# Nanobody variants against an actinomycete NIPSNAP protein

The target is a NIPSNAP domain-containing protein from Actinomycetes. The site spans helices, a connecting loop and neighbouring strands, and mixes hydrophobic with acidic side chains.

Target sequence: MAEYMLAQLRLRYGFATLERYNATMPLVRDLFESQGIRLRHGVVTRVGPLFEAWNLWEIEDQGHVARAFAALASSPSPEFETVAQALDEIVVSEDVRYLESLPFSPV

Starting nanobody: QVQLVESGGALVQPGGSLRLSCAASGRTDDILGFRWYRQAPGKEREWVAYINLIGDRILYEDSVKGRFTISRDDARNTVYLQMNSLKPEDTAVYYCAAIEPTDVRFRFYWGQGTQVTVSS

The predicted pose of the binder on its target:
């Protein structure tokens, strides 16, 4: 049974922010992947609250993200420092849910 | 909550040296080490150096390796950046930073910055 973390990010208003987000997230994905956390879907609101992005991450368990953060922050790289700063500047708030797949899910 | 106050910025000639200080106060239990960043005019803020909370793991950005030294004084709760062999390219506002993890990212605590100018 697969486990997930859904991150709902509210970004600063503006299309320039969305451009920066799109440039930053591939690096975030690569860093998380180095810790065994895989991005399944990244989406942005087309209708509804604008400048809101949702990322569905596949994880091993609820503690996986915290362990990944501890590892990345204690062995930082220029890439880590760049993406951590970028997200701090463009993300206003976040909501997180921990989820598990249901039997009917195709994946 | 952590509060950071930098000091020591000055005008200095190329080849000179300068020591920046960052006094930390408040709760440090959740902080994942201390960092120096800098921002030159018209550029994005860039990472310079990292020291973990214990002080036994240190990293530098490539352009400052061998010239800059980050250190801690645990008794004074102060982080230092010793900058030697300064170049005009090192001209920037220098910021001390601390990181606290959230559920999905890191929260930064910034000082107000201290200006370093390297020019003849």
């Amino acid at each position: 049974m697969a486990e997930y973390m859904l991150a709902q990010l509210r970004l600063r208003y503006g299309f320039a922010t969305l451009e920066r987000y799109n440039a930053t997230m591939p690096l975030v994905r690569d860093l998380f992947e180095s810790q065994g956390i895989r991005l399944r879907h990244g989406v942005v609101t087309r209708v509804g609250p604008l400048f809101e992005a949702w990322n569905l991450w596949e994880i091993e368990d609820q503690g996986h993200v915290a362990r990944a953060f501890a590892a990345l922050a204690s062995s930082p790289s220029p890439e880590f420092e760049t993406v951590a700063q970028a997200l701090d500047e463009i993300v206003v708030s976040e909501d997180v849910r921990y989820l598990e797949s249901l039997p009917f899910s195709p994946v | 909550q952590v509060q950071l106050v930098e000091s020591g910025g000055a005008l200095v000639q190329p080849g000179g040296s300068l020591r920046l200080s960052c006094a930390a106060s408040g709760r440090t239990d959740d902080i994942l080490g201390f960092r120096w960043y800098r921002q030159a005019p018209g550029k994005e803020r860039e990472w310079v150096a990292y020291i973990n909370l214990i002080g036994d793991r240190i990293l530098y950005e490539d352009s400052v390796k061998g010239r800059f030294t980050i250190s801690r004084d645990d008794a004074r709760n102060t982080v230092y950046l010793q900058m030697n062999s300064l170049k005009p390219e090192d001209t920037a506002v220098y910021y001390c930073a601390a990181i606290e993890p959230t559920d999905v990212r890191f929260r930064f605590y910034w000082g107000q910055g201290t200006q370093v100018t390297v020019s003849s």

All structures and outcomes here are computed predictions, with no experimental confirmation. Residues are numbered sequentially along each chain, not by an antibody scheme. Every edit is made in the binder, on the best design so far, called the baseline.

## Trial 1: L59->D

L59->D is predicted to leave binding about the same, and the starting design remains the baseline. In CDR2, the leucine rests against target P76, which the aspartate only grazes. That loop contact probably contributes little.

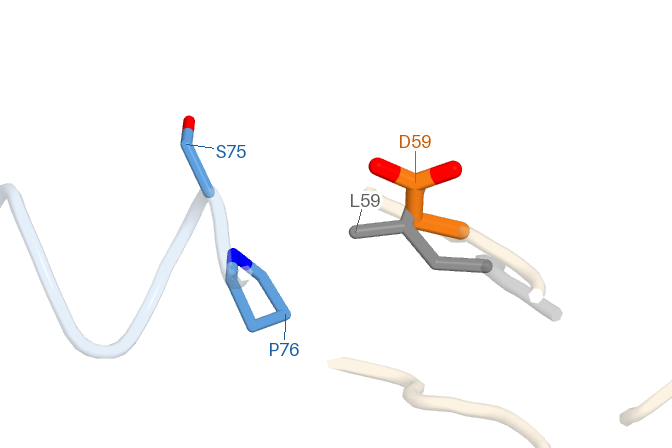
L59->D beside target S75 and P76, with the old side chain gray, the new one orange and target residues blue. These views use one predicted model apiece and draw its polar contacts as dashes; only those that persist from model to model count as bonds in the text.

## Trial 2: D103->G

With D103->G, the modelled interaction is essentially unchanged, so the edit is not kept. This CDR3 position gives up packing against target V96 and gains a backbone hydrogen bond to target E94. The aspartate side chain appears dispensable.

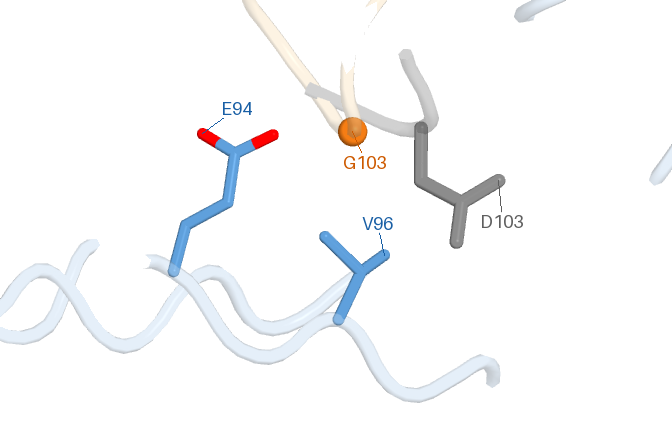
D103->G with target E94 and V96.

## Trial 3: R35->M

R35->M is predicted to weaken binding greatly and is dropped. The CDR1 arginine forms a salt bridge with target E81 and a hydrogen bond to the backbone of target A73. The variant has no reliable pose, but methionine's side chain can supply neither interaction, which may explain the loss.

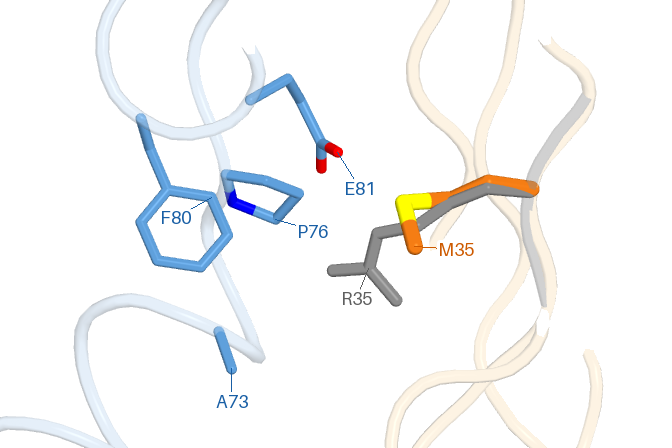
R35->M laid onto the baseline pose, with target A73, P76, F80 and E81.

## Trial 4: T102->Y and R105->K

Together, T102->Y and R105->K make little difference to predicted binding, and the baseline stands. In CDR3, tyrosine loses the threonine's hydrogen bond to target E94 and finds no lasting partner. Lysine replaces the arginine's salt bridges to target D88 and E94 with a hydrogen bond to the E94 backbone. A new hydrogen bond from binder W110 to target D88 may offset these losses.

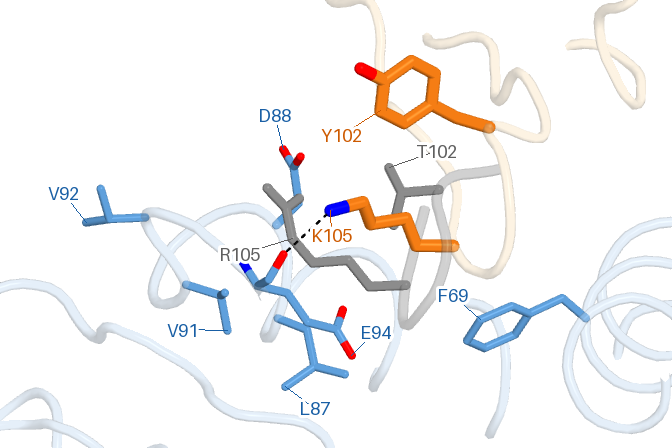
T102->Y and R105->K near target F69, L87, D88 and E94.

## Trial 5: F108->N

The modelled interaction gets much weaker with F108->N, which is discarded. The CDR3 phenylalanine lies along target A84, Q85 and D88, whereas the variant cannot be placed with confidence. A small polar amide is probably a poor cover for this helix surface.

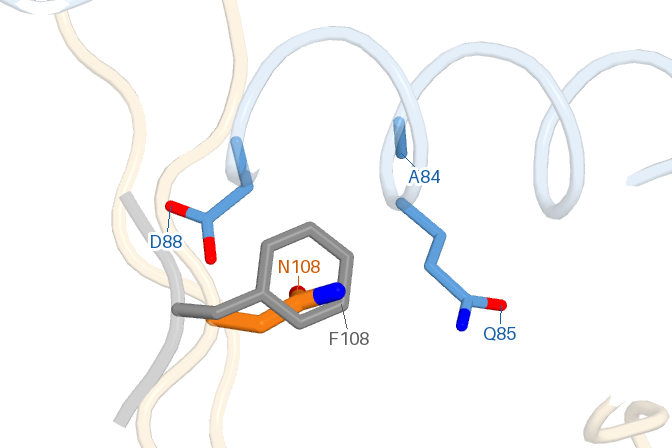
F108->N against target A84, Q85 and D88.

## Trial 6: R105->V

R105->V is predicted to weaken binding, so arginine stays. It pairs with target D88 and E94 and touches target V91. The variant's pose is uncertain, but valine is short and uncharged, and plausibly suits this acidic patch less well than arginine or lysine.

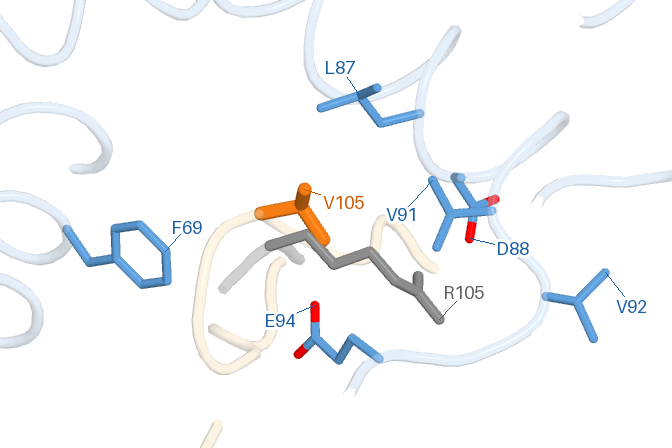
R105->V near target L87, D88, V91 and E94.

## Trial 7: R35->N

R35->N makes the modelled interaction far weaker and is not kept. No dependable pose emerges. Asparagine can donate hydrogen bonds, but is probably too short to reach the target A73 backbone or target E81 as arginine does.

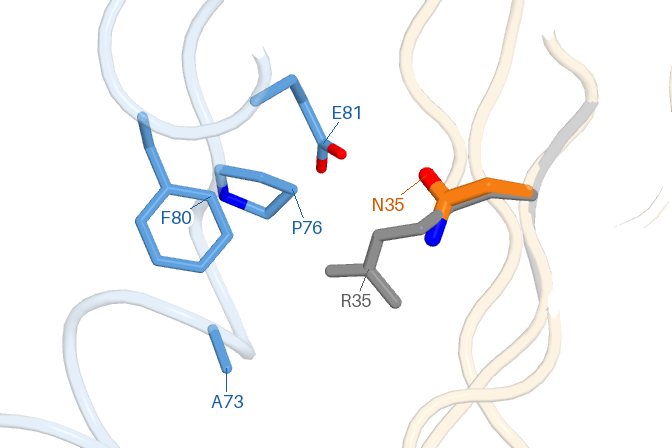
R35->N overlaid on the baseline pose, with target A73, P76, F80 and E81.

## Trial 8: R35->K and T102->S

The pair R35->K and T102->S is predicted to weaken binding and is set aside. The original residues hydrogen-bond to target A73 and E94 respectively, and the variant's contacts are uncertain. Keeping the charge and the hydroxyl is not enough, perhaps because the geometry changes, though neither edit can be blamed individually.

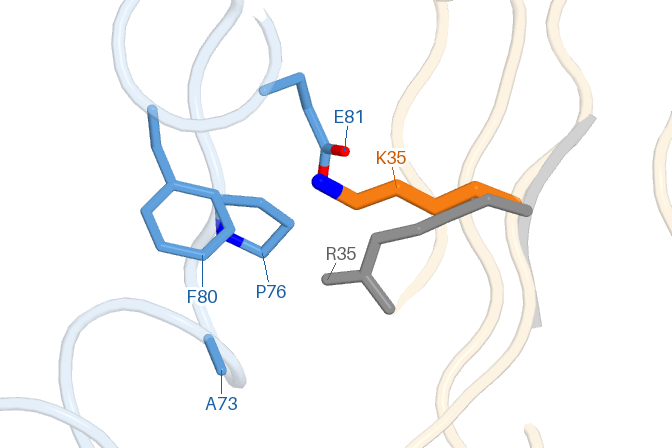
R35->K laid onto the baseline pose, near target A73, P76, F80 and E81.

## Trial 9: F108->E

F108->E is predicted to weaken binding sharply, leaving the baseline in place. The ring that covers target A84, Q85 and D88 is gone, and no pose is well supported. Glutamate, like asparagine, removes hydrophobic surface, and it may also be repelled by target E81 and D88.

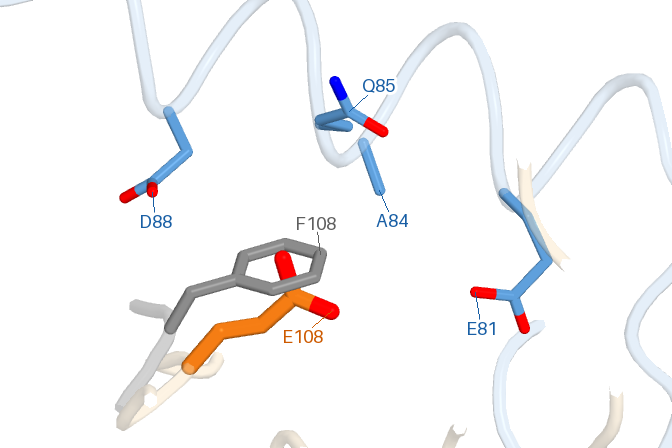
F108->E overlaid on the baseline pose, with target E81, A84, Q85 and D88.

## Trial 10: R35->Y

The modelled interaction holds about level with R35->Y, which is not carried forward. Tyrosine loses the salt bridge to target E81, but keeps the hydrogen bond to the target A73 backbone and leans on target P76. Neighbouring contacts also shift. This suggests that reaching the backbone with a donor matters more here than positive charge.

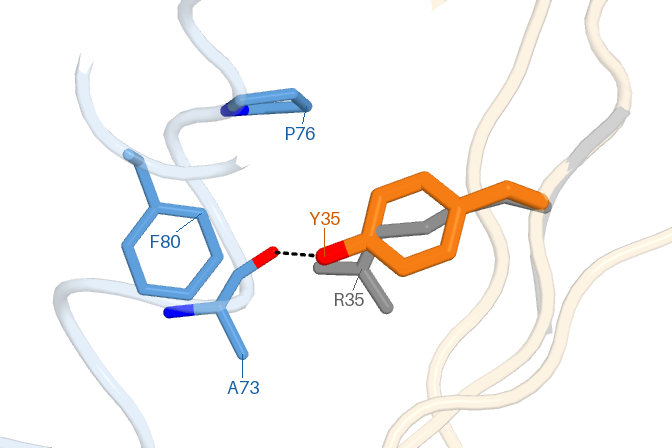
R35->Y with target A73, P76 and F80, the old binder laid onto the new pose.

## Trial 11: F108->L

F108->L is predicted to strengthen binding, and this variant becomes the baseline. Packing moves from target A84, Q85 and D88 to target F80, E81 and A84. Binder L32 gains contact with target F69, and binder R35 with target F80 and the S75 backbone, while some packing on target E81 and P76 is lost. A smaller side chain that is still hydrophobic may let the nanobody settle more snugly.

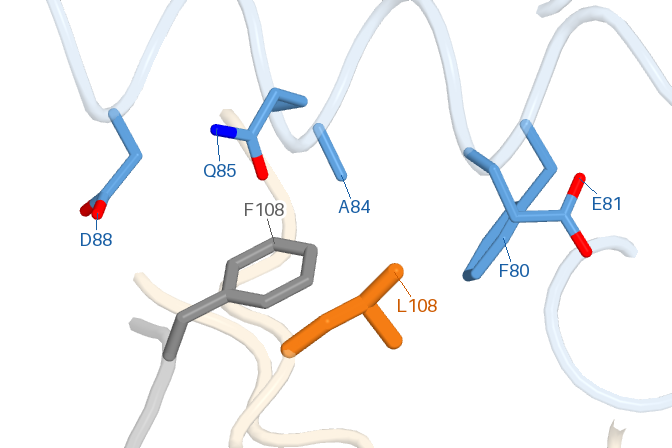
F108->L among target F80, E81, A84, Q85 and D88.

## Trial 12: D103->M and R105->T

With D103->M and R105->T, the modelled interaction gets much weaker, and both are dropped. In the baseline, binder D103 touches target V96, and binder R105 forms salt bridges with target D88 and E94. The variant has no trustworthy pose. Losing the positive charge is a plausible cause, as with valine, but methionine may contribute.

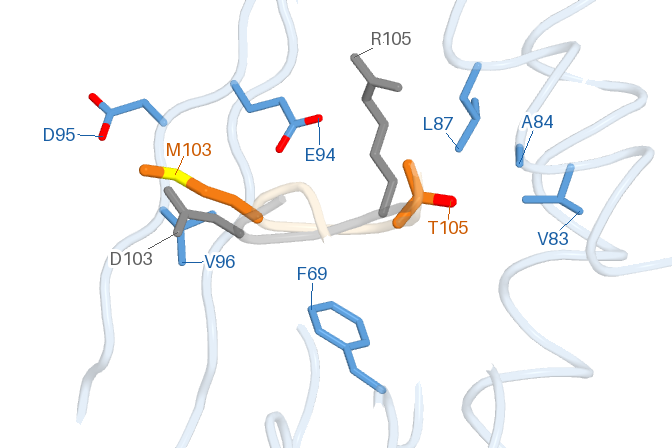
D103->M and R105->T near target L87, E94, D95 and V96.

## Trial 13: V104->I and R107->E

V104->I with R107->E is predicted to weaken binding greatly, and neither is kept. In CDR3, the valine sits against target M5, A7, E94 and V96, and the arginine pairs with target D88. The variant's placement is unresolved. Reversing a charge beside that aspartate could be costly, although the isoleucine's effect cannot be separated.

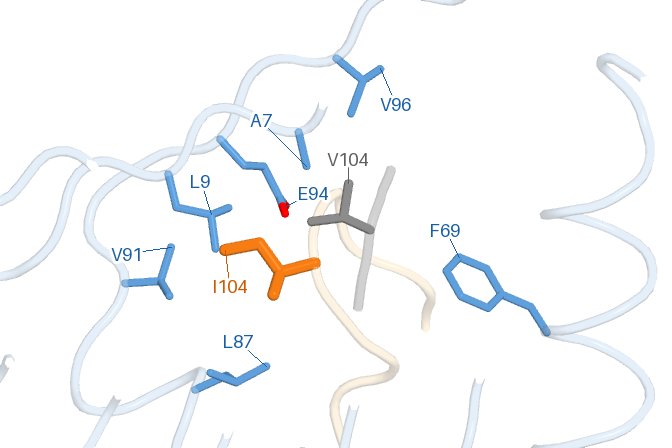
V104->I laid onto the baseline pose, near target A7, L9, E94 and V96.

## Trial 14: V104->A and F106->D

The modelled interaction gets far weaker with V104->A and F106->D, so the baseline holds. Alanine offers less surface to the target's strands, while aspartate puts a charge where the CDR3 phenylalanine meets target F69, L72 and F80. Either could spoil hydrophobic packing, and there is no credible pose to inspect.

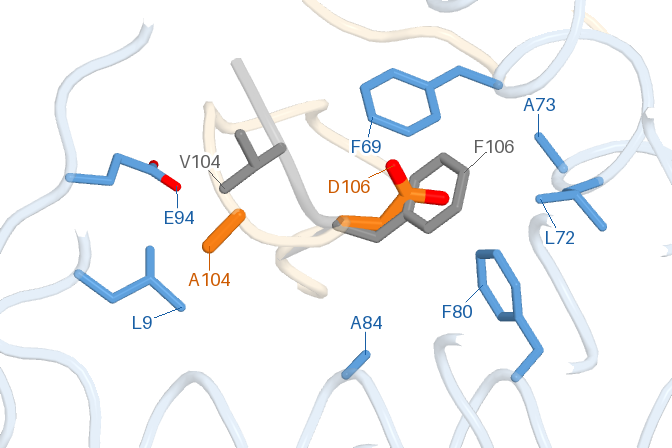
V104->A and F106->D overlaid on the baseline pose, near target L9, F69, L72, F80 and E94.

## Trial 15: D103->M and L108->F

Combining D103->M and L108->F is predicted to weaken binding, and the pair is discarded. Methionine keeps the contact with target V96 and adds packing and a backbone hydrogen bond to target E94. Phenylalanine touches the same target residues as leucine. These contacts do not explain the decline, though it agrees with the preference for leucine in trial 11.

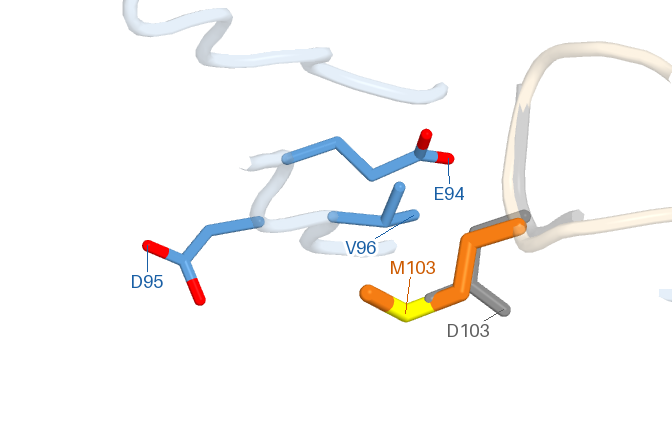
D103->M beside target E94, D95 and V96.

## Trial 16: R35->Q and R57->N

R35->Q and R57->N together make the modelled interaction much weaker and are not retained. Binder R35 bonds to the backbone of target A73 and S75 and pairs with target E81, while binder R57, in CDR2, hydrogen-bonds to target S74. The shorter, neutral amides may not reach these partners, but the pose is uncertain and the edits are not separated.

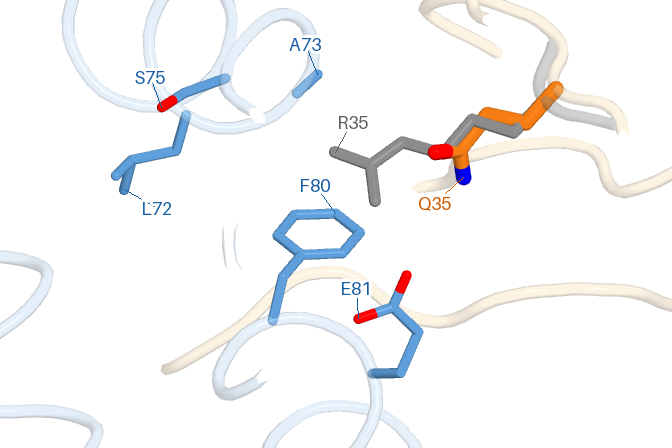
R35->Q laid onto the baseline pose, with target L72, A73, S75, F80 and E81.

## Trial 17: V104->F and F106->I

V104->F with F106->I is predicted to strengthen binding, and both enter the baseline. Binder F104 keeps the valine's contacts with target M5 and A7 and extends to target L9, F32, N55 and W57. The backbones of binder D103 and F104 now hydrogen-bond to target E94. Binder I106 retains target F69 and F80 but loses target L72. The larger ring at 104 seems to fill a mostly hydrophobic pocket, though the gain belongs to the pair.

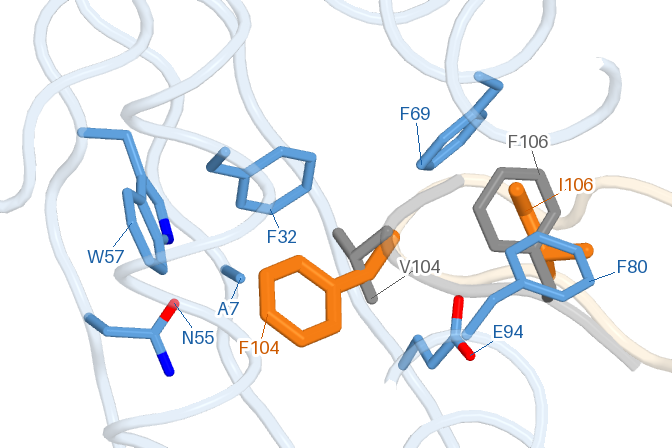
V104->F and F106->I among target A7, F32, N55, W57, F69, F80 and E94.

## Trial 18: D103->P

The modelled interaction gets stronger with D103->P, which joins the baseline. Proline stays against target V96 and loses the backbone hydrogen bond to target E94, so contacts alone do not account for the gain. Its ring may hold CDR3 in a suitable shape. That would fit flexible glycine bringing no benefit, albeit on an earlier baseline.

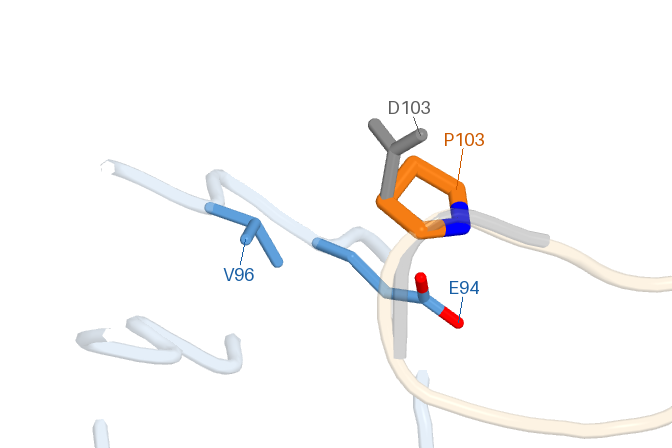
D103->P next to target E94 and V96.

## Trial 19: R57->E and R107->Y

R57->E with R107->Y is predicted to weaken binding greatly, and the baseline is unchanged. Glutamate still hydrogen-bonds to target S74 but no longer packs against it. Tyrosine touches target D88 without the arginine's salt bridge, and binder L108 loses contact with target E81. Removing positive charge near an acidic site is a likely cause, but each edit's share is unknown.

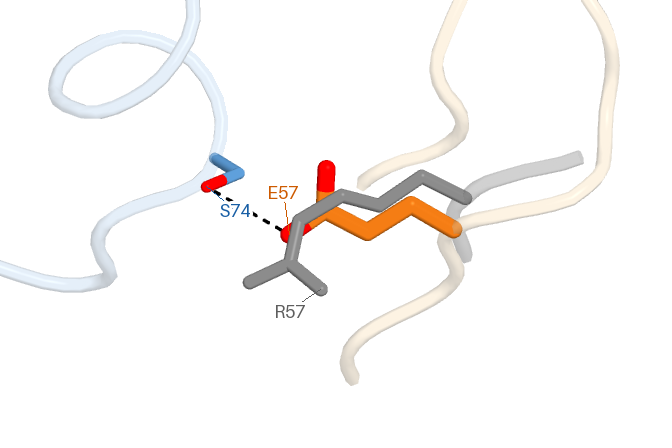
R57->E beside target S74.

## The final design

The best design is the variant from trial 18, carrying D103->P, V104->F, F106->I and F108->L. It is predicted to bind far more strongly than the start, with moderate confidence in the modelled interface.

Final nanobody: QVQLVESGGALVQPGGSLRLSCAASGRTDDILGFRWYRQAPGKEREWVAYINLIGDRILYEDSVKGRFTISRDDARNTVYLQMNSLKPEDTAVYYCAAIEPTPFRIRLYWGQGTQVTVSS

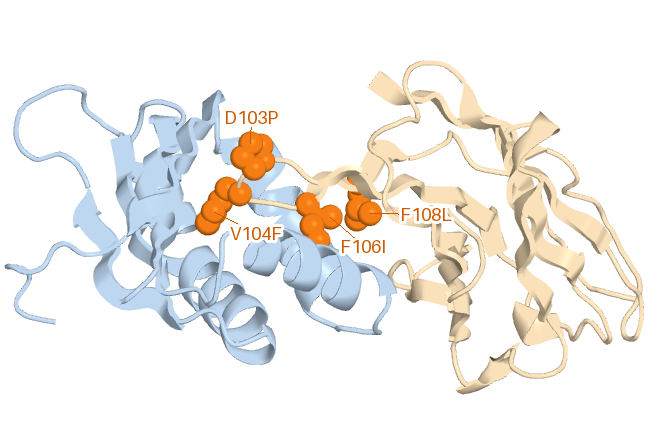
The final complex, with the target pale blue, the binder pale orange and side chains that differ from the start as orange spheres.

## What this target wants from a binder

The predictions favor a hydrophobic CDR3 surface. Binder F104 reaches toward target L9, F32 and W57, and binder I106 covers target F69 and F80, a combination tested only together. Leucine is preferred to phenylalanine at binder position 108, against target F80 and A84, and proline suits position 103 beside target V96.

Around this core, they favor long polar side chains. Binder position 35 appears to need a donor that reaches the target A73 backbone, as arginine and tyrosine do. Binder R105 and R107 complement the acidic patch of target D88 and E94, and binder R57 holds target S74, although the evidence for 57 and 107 comes only from paired edits.

In the binder, the predictions argue against methionine or asparagine at 35, asparagine or glutamate at 108, and short uncharged residues at 105. Acidic residues at 57, 106 and 107 also look best avoided, since each appears in a pair with much weaker predicted binding.